# Reading an antibody interface on a cyanobacterial autolysin

The surface this antibody covers is a patch of loops and strands, edged by a short helix, where arginines lie among aromatic and other nonpolar side chains. It belongs to a cell wall hydrolase autolysin from Cyanobacteriota, of which the sequence here may be a single domain.

Target: MRRRGKQWGGFILTLMAVLMLASPAQAQRTRVIQAPAPYNACNLRSAGGIQYRVVGTFRNGVAVTLLGESGRGWYRVQVGEEIGWMARQCLGL

Starting antibody Fv: VH: QVQLVESGGGVVQPGGSLRLSCAASGFTFSNSEMHWVRQVPGKGLEWVAIIDYYGDDKYYADSVQGRFTISRDNSKKTLFLRMNSLRAEDTAVYYCAKNYFLDYVLDYWGQGTLVTVSS VL: DIQMTQSPSTLSASVGDRVTITCRASQGIHNVLAWYQQKPGKAPKLLIYKAALLQSGVPSRFSGSGSGTEFTLTITSLQPEDFATYYCQQYDQKFTFGQGTKVEIK

All structures and effects described here come from computation, and none from experiment. Heavy and light chain residues carry the prefixes H: and L:, while target residues have none. Numbering runs sequentially along each chain and follows no antibody scheme. Each step makes one replacement in the parent, the best design so far.

## 1. H:N31S

Q: What does H:N31S, a smaller polar side chain in CDR-H1, do to the complex?

A: Predicted binding is stronger, and the replacement is carried forward. The asparagine rests against Y39. Serine keeps that contact and adds a hydrogen bond to the backbone of A37. The surroundings adjust too: H:T28 meets P38, H:Y54 trades P36 for Q89, H:D56 gains a salt bridge with R88, and H:Y53 leaves Y39. The shorter side chain may let the heavy chain settle better against this loop.

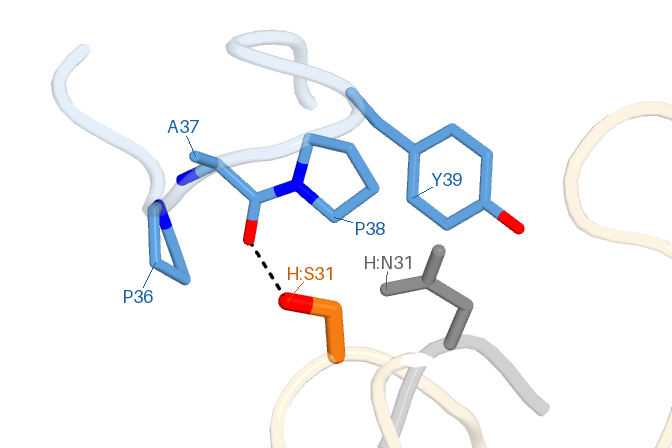
H:N31S beside P36, A37, P38 and Y39, with the old side chain in gray, the new one in orange and target residues in blue. Throughout, dashed lines are the polar contacts of just the one model drawn; the text follows the consensus of the predictions, so the two can differ.

## 2. L:V32D

Q: How does L:V32D, which puts an acid in CDR-L1, fare?

A: The variant is predicted to bind more weakly, so valine stays. Valine lies against R53, whereas aspartate only grazes it and forms no salt bridge. Elsewhere H:D57 gains a salt bridge with R72, but H:S31 loses its packing with Y39 and H:D56 its hydrogen bond to Q89. Arginine has nonpolar surface as well as charge, and this position seems to use that surface.

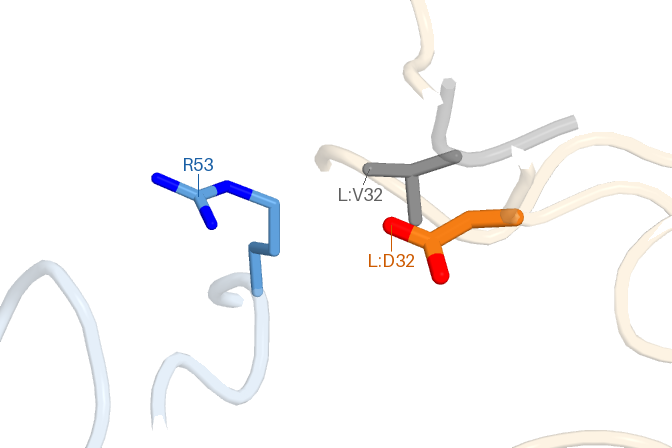
L:V32D shown with target residue R53.

## 3. L:D92Y

Q: What follows from L:D92Y, an aromatic ring in place of an acid in CDR-L3?

A: By the model, this design is far less likely to bind, and it is dropped. Aspartate holds R53 through both a salt bridge and a hydrogen bond between backbones. With tyrosine, the antibody cannot be placed reliably, so its contacts are unknown. Lost charge and added bulk are both plausible causes.

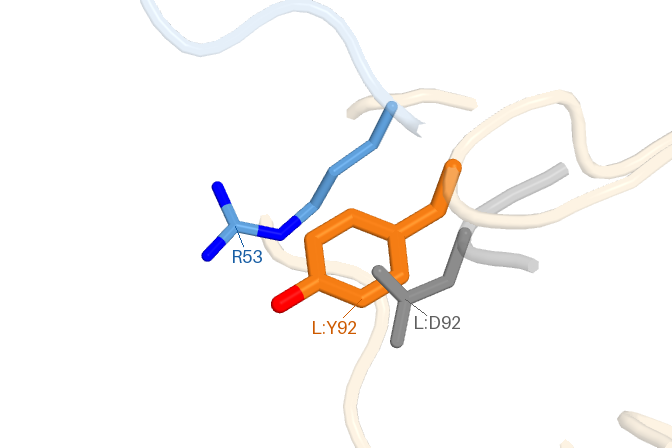
L:D92Y shown with target residue R53.

## 4. L:Y91H

Q: One position earlier in CDR-L3, what does L:Y91H do?

A: Predicted binding is essentially unchanged, and the parent stands. Tyrosine only brushes R53, and histidine is similarly marginal toward Q51, Y52 and R53. H:F101 picks up a contact with C42, without evident benefit. Neither ring appears to contribute much directly.

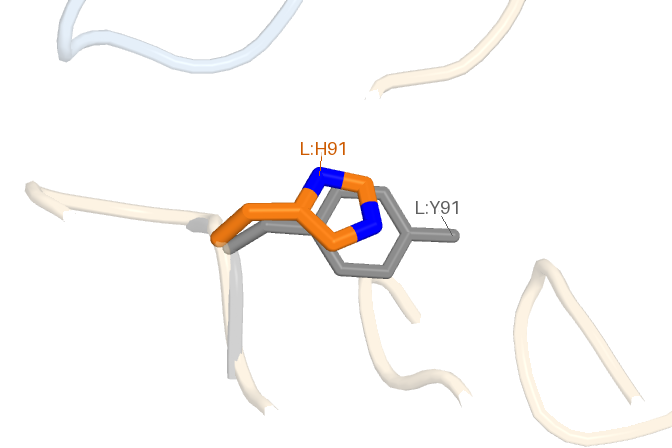
L:Y91H, with no target residue near enough to be drawn.

## 5. H:D52Y

Q: How does CDR-H2 respond to H:D52Y?

A: The replacement is computed to be strongly unfavorable, and aspartate is kept. In the parent it sits against the target's I50. A larger nonpolar ring might seem a natural partner for isoleucine, but the variant yields no trustworthy binding arrangement. There may be too little room for tyrosine, or aspartate may help shape its own loop.

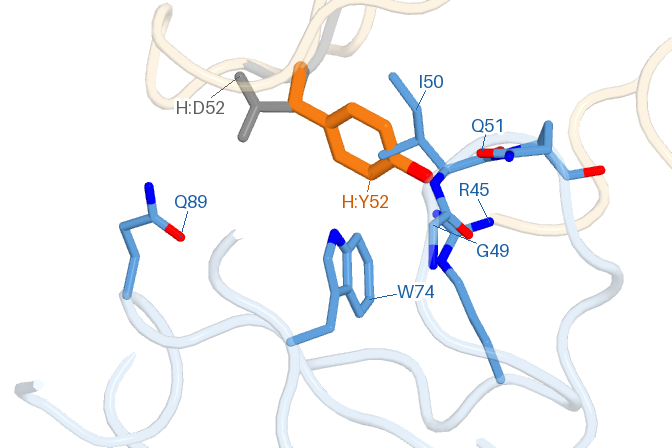
H:D52Y, with the variant laid onto the parent's pose, among R45, G49, I50, Q51, W74 and Q89.

## 6. L:K94N

Q: What is the effect of L:K94N, which removes a positive charge from CDR-L3?

A: The variant is predicted to bind about as tightly as the parent and is not adopted. Lysine packs against Q51 and shares a backbone hydrogen bond with it. Asparagine retains only the bond. Since the packing goes without apparent cost, the main chain probably does the useful work here.

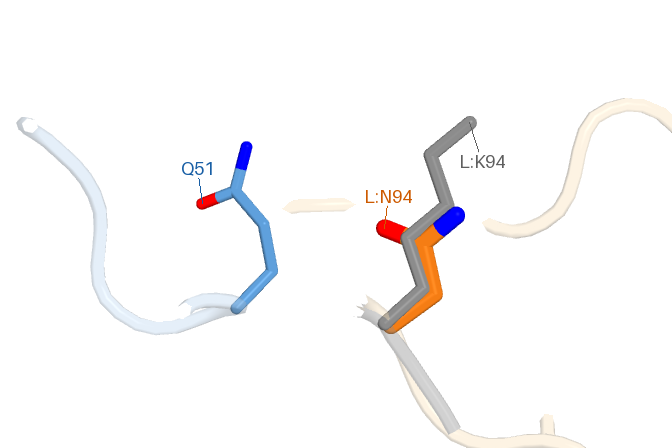
L:K94N shown with target residue Q51.

## 7. H:S31T

Q: Back in CDR-H1, what happens when H:S31T adds a methyl group?

A: The computed effect is neutral, so serine remains. Threonine gives up serine's hydrogen bond to the A37 backbone and lies against P36 and P38 as well as Y39. Broader packing seems to make up for the bond. That particular bond is therefore dispensable, and the position appears to suit either small hydroxyl side chain.

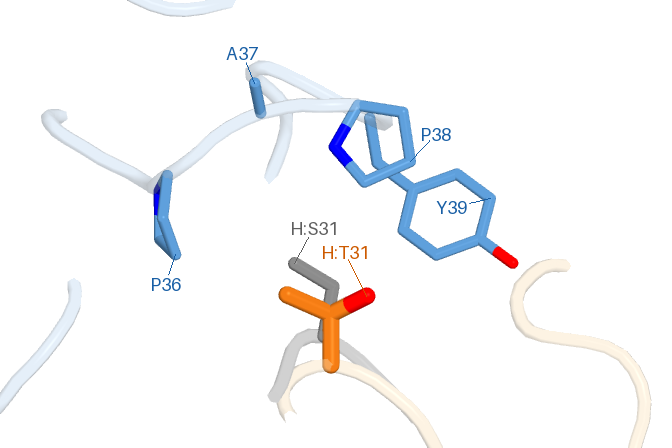
H:S31T beside P36, A37, P38 and Y39.

## 8. H:L102T

Q: In CDR-H3, what comes of H:L102T, a smaller and more polar residue?

A: It is predicted to stabilize the complex and becomes part of the parent. Leucine and threonine both rest against T57, so the contacts do not explain the gain. One possibility is that a compact, partly polar side chain suits the target's threonine better than a larger hydrocarbon does.

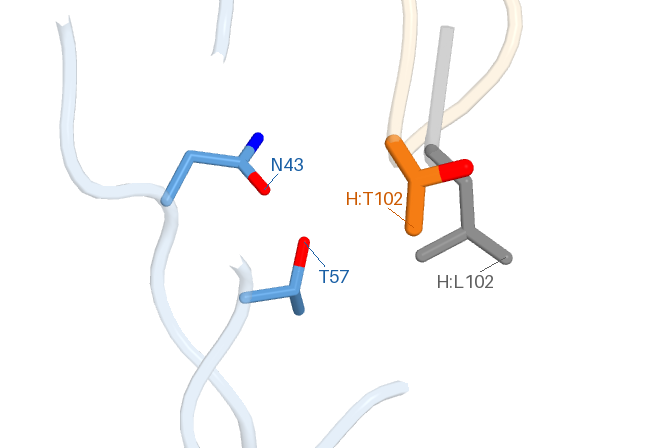
H:L102T shown with N43 and T57.

## 9. L:D92S

Q: How does L:D92S, a small uncharged residue in CDR-L3, compare with the parent?

A: Predicted binding is weaker, and the replacement is set aside. Serine preserves the backbone hydrogen bond with R53 but cannot form the salt bridge. Because serine adds no bulk, this points to the charge itself as valuable. Tyrosine's much larger penalty probably includes a problem of fit as well.

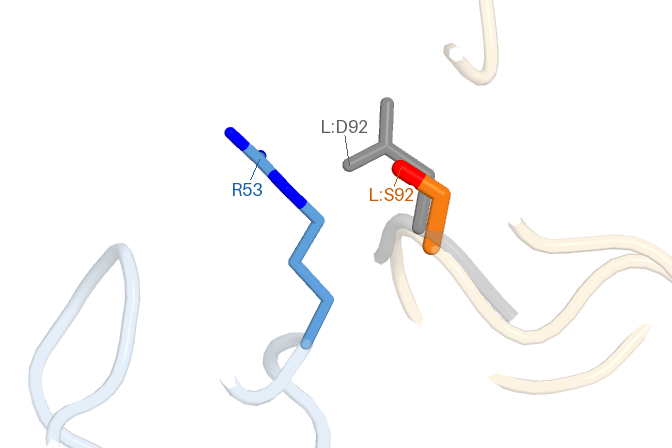
L:D92S shown with target residue R53.

## 10. H:E33D

Q: What does H:E33D do, keeping the charge in CDR-H1 while shortening the side chain?

A: It is predicted to destabilize the complex greatly, so glutamate stays. Glutamate forms a salt bridge with R45, while aspartate makes only glancing contact with R45 and I50. The antibody shifts on the target, with H:F101 leaving T57 and L:D92 gaining packing against R53. The likely lesson is reach: one methylene group can decide whether a charge meets its partner.

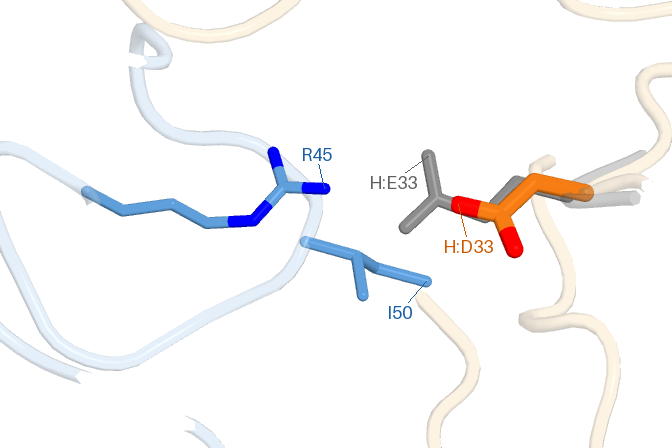
H:E33D shown with R45 and I50.

## 11. H:D103N

Q: What is the result of H:D103N, which turns an acid in CDR-H3 into an amide?

A: The model finds it about equally likely to bind, and the parent is retained. Neither residue makes a consistent contact with the target. Even near an arginine-bearing surface, an acid seems to count for little without a direct partner.

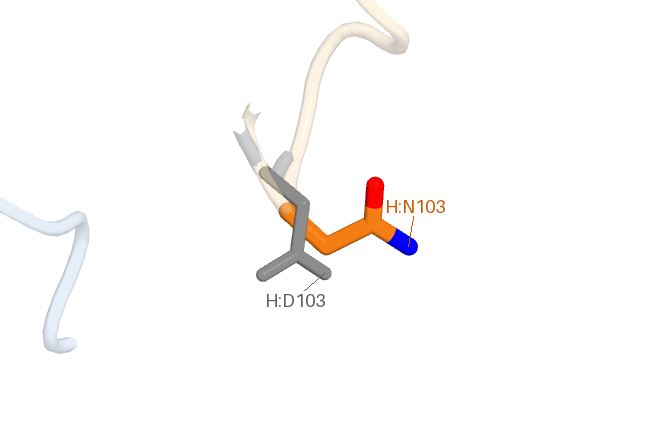
H:D103N, with no target residue close enough to appear.

## 12. L:D92T

Q: How does the branched hydroxyl side chain of L:D92T perform in CDR-L3?

A: This variant is predicted to bind more weakly, and aspartate keeps its place. Threonine holds the backbone bond with R53 and adds another hydrogen bond to it. The salt bridge is gone, however, and L:H30 no longer lies against R53. Together with serine, this suggests that a neutral hydroxyl cannot stand in for the charge pair.

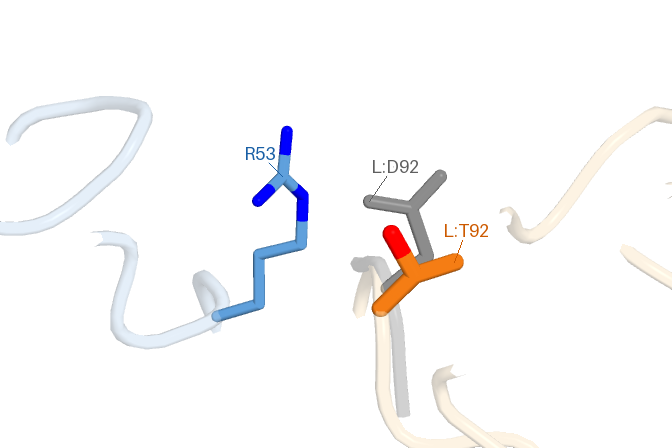
L:D92T shown with target residue R53.

## 13. L:K94G

Q: What happens when L:K94G removes a CDR-L3 side chain altogether?

A: The replacement is computed to be favorable and is carried forward. In the current parent, lysine's only steady contact is the backbone hydrogen bond with Q51, and glycine keeps it. The contacts thus leave the gain unexplained. Asparagine also removed the charge, to no effect in an earlier parent, so charge alone is an unlikely reason. Glycine's small size or backbone freedom may let the loop fit more comfortably.

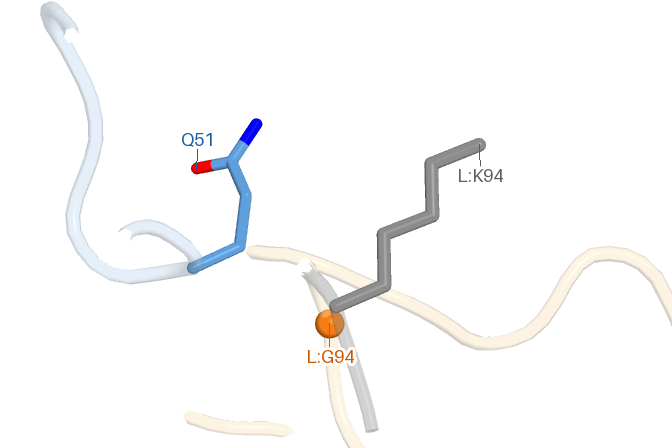
L:K94G shown with target residue Q51.

## 14. H:F101P

Q: What does H:F101P, a proline in CDR-H3, do to the design?

A: By the model it is less likely to bind, and phenylalanine stays. The aromatic residue spans Y39, A41 and T57, and its backbone forms a hydrogen bond to N43. Proline retains only the contact with Y39. Its small ring covers less surface and restricts the backbone, and either could account for the loss.

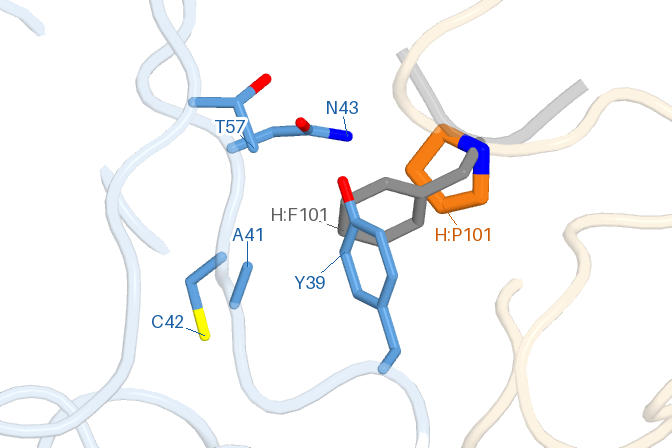
H:F101P among Y39, A41, C42, N43 and T57.

## 15. H:F101K

Q: And what of H:F101K, a long, flexible, charged residue at the same position?

A: Predicted binding is weaker, so the parent is kept. Lysine scarcely reaches Y39 and loses phenylalanine's other contacts. The antibody moves, bringing H:Y53 onto Y39 and H:Y54 onto P36, while the hydrogen bonds from H:S31 to A37 and from H:D57 to W74 disappear. Both replacements here suggest that the patch needs a broad nonpolar face.

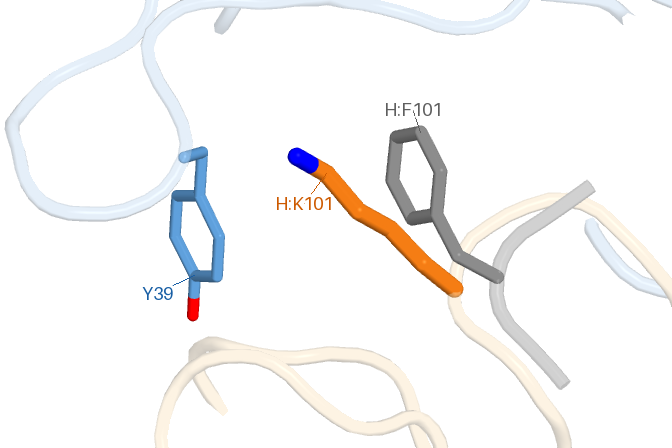
H:F101K near Y39, with the old binder laid onto the new pose.

## 16. L:L53I

Q: In CDR-L2, what does L:L53I, an exchange between isomers, change?

A: Predicted binding stays about the same, and leucine is retained. Neither side chain has a lasting contact with the target, so moving the branch point presumably has little to act on.

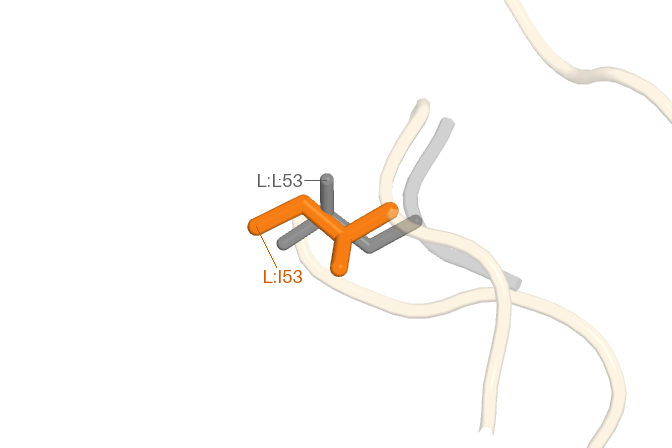
L:L53I, with no target residue within drawing range.

## The resulting design

The best design carries H:N31S, H:L102T and L:K94G. It is predicted to bind much more tightly than the starting antibody, and its interface is modelled with confidence.

Final Fv: VH: QVQLVESGGGVVQPGGSLRLSCAASGFTFSSSEMHWVRQVPGKGLEWVAIIDYYGDDKYYADSVQGRFTISRDNSKKTLFLRMNSLRAEDTAVYYCAKNYFTDYVLDYWGQGTLVTVSS VL: DIQMTQSPSTLSASVGDRVTITCRASQGIHNVLAWYQQKPGKAPKLLIYKAALLQSGVPSRFSGSGSGTEFTLTITSLQPEDFATYYCQQYDQGFTFGQGTKVEIK

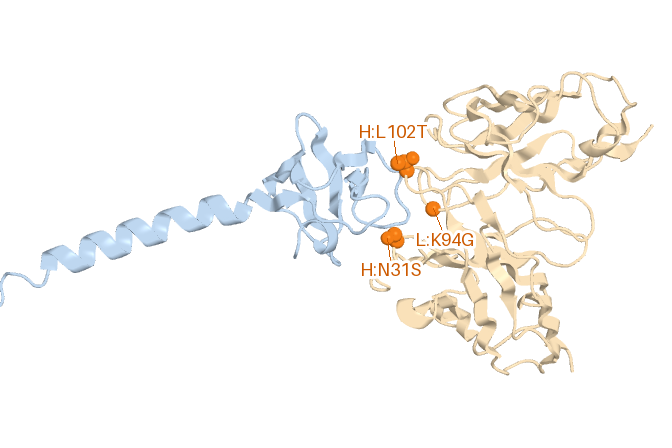
The whole final complex, with the target in pale blue, the binder in pale orange and side chains that differ from the start as orange spheres.

## What this target wants

The predictions favor acids that reach their arginines. L:D92 pairs with R53, while L:V32 and L:H30 lie against the same residue. Position H:33 prefers glutamate to aspartate, apparently to reach R45, although that salt bridge is not among the steady contacts of the final model.

They also favor the aromatic H:F101 across Y39, A41 and T57. Small residues do well at three sites: serine or threonine at H:31 beside the P36 to Y39 loop, threonine at H:102 against T57, and glycine at L:94, whose backbone bonds to Q51.

Other modelled contacts remain untested by replacement. H:D56 engages R88 and Q89, H:D57 meets I50 and W74, and H:Y104 meets R45 and V54. H:Y59 and L:F95 both lie against Q51.

By these predictions, the things to avoid are tyrosine at H:52, loss of the charge at L:92 (above all to tyrosine), a shorter acid at H:33, aspartate at L:32, and proline or lysine at H:101. Conservative changes at L:91, H:103 and L:53, which have little or no contact with the target, are computed to make little difference.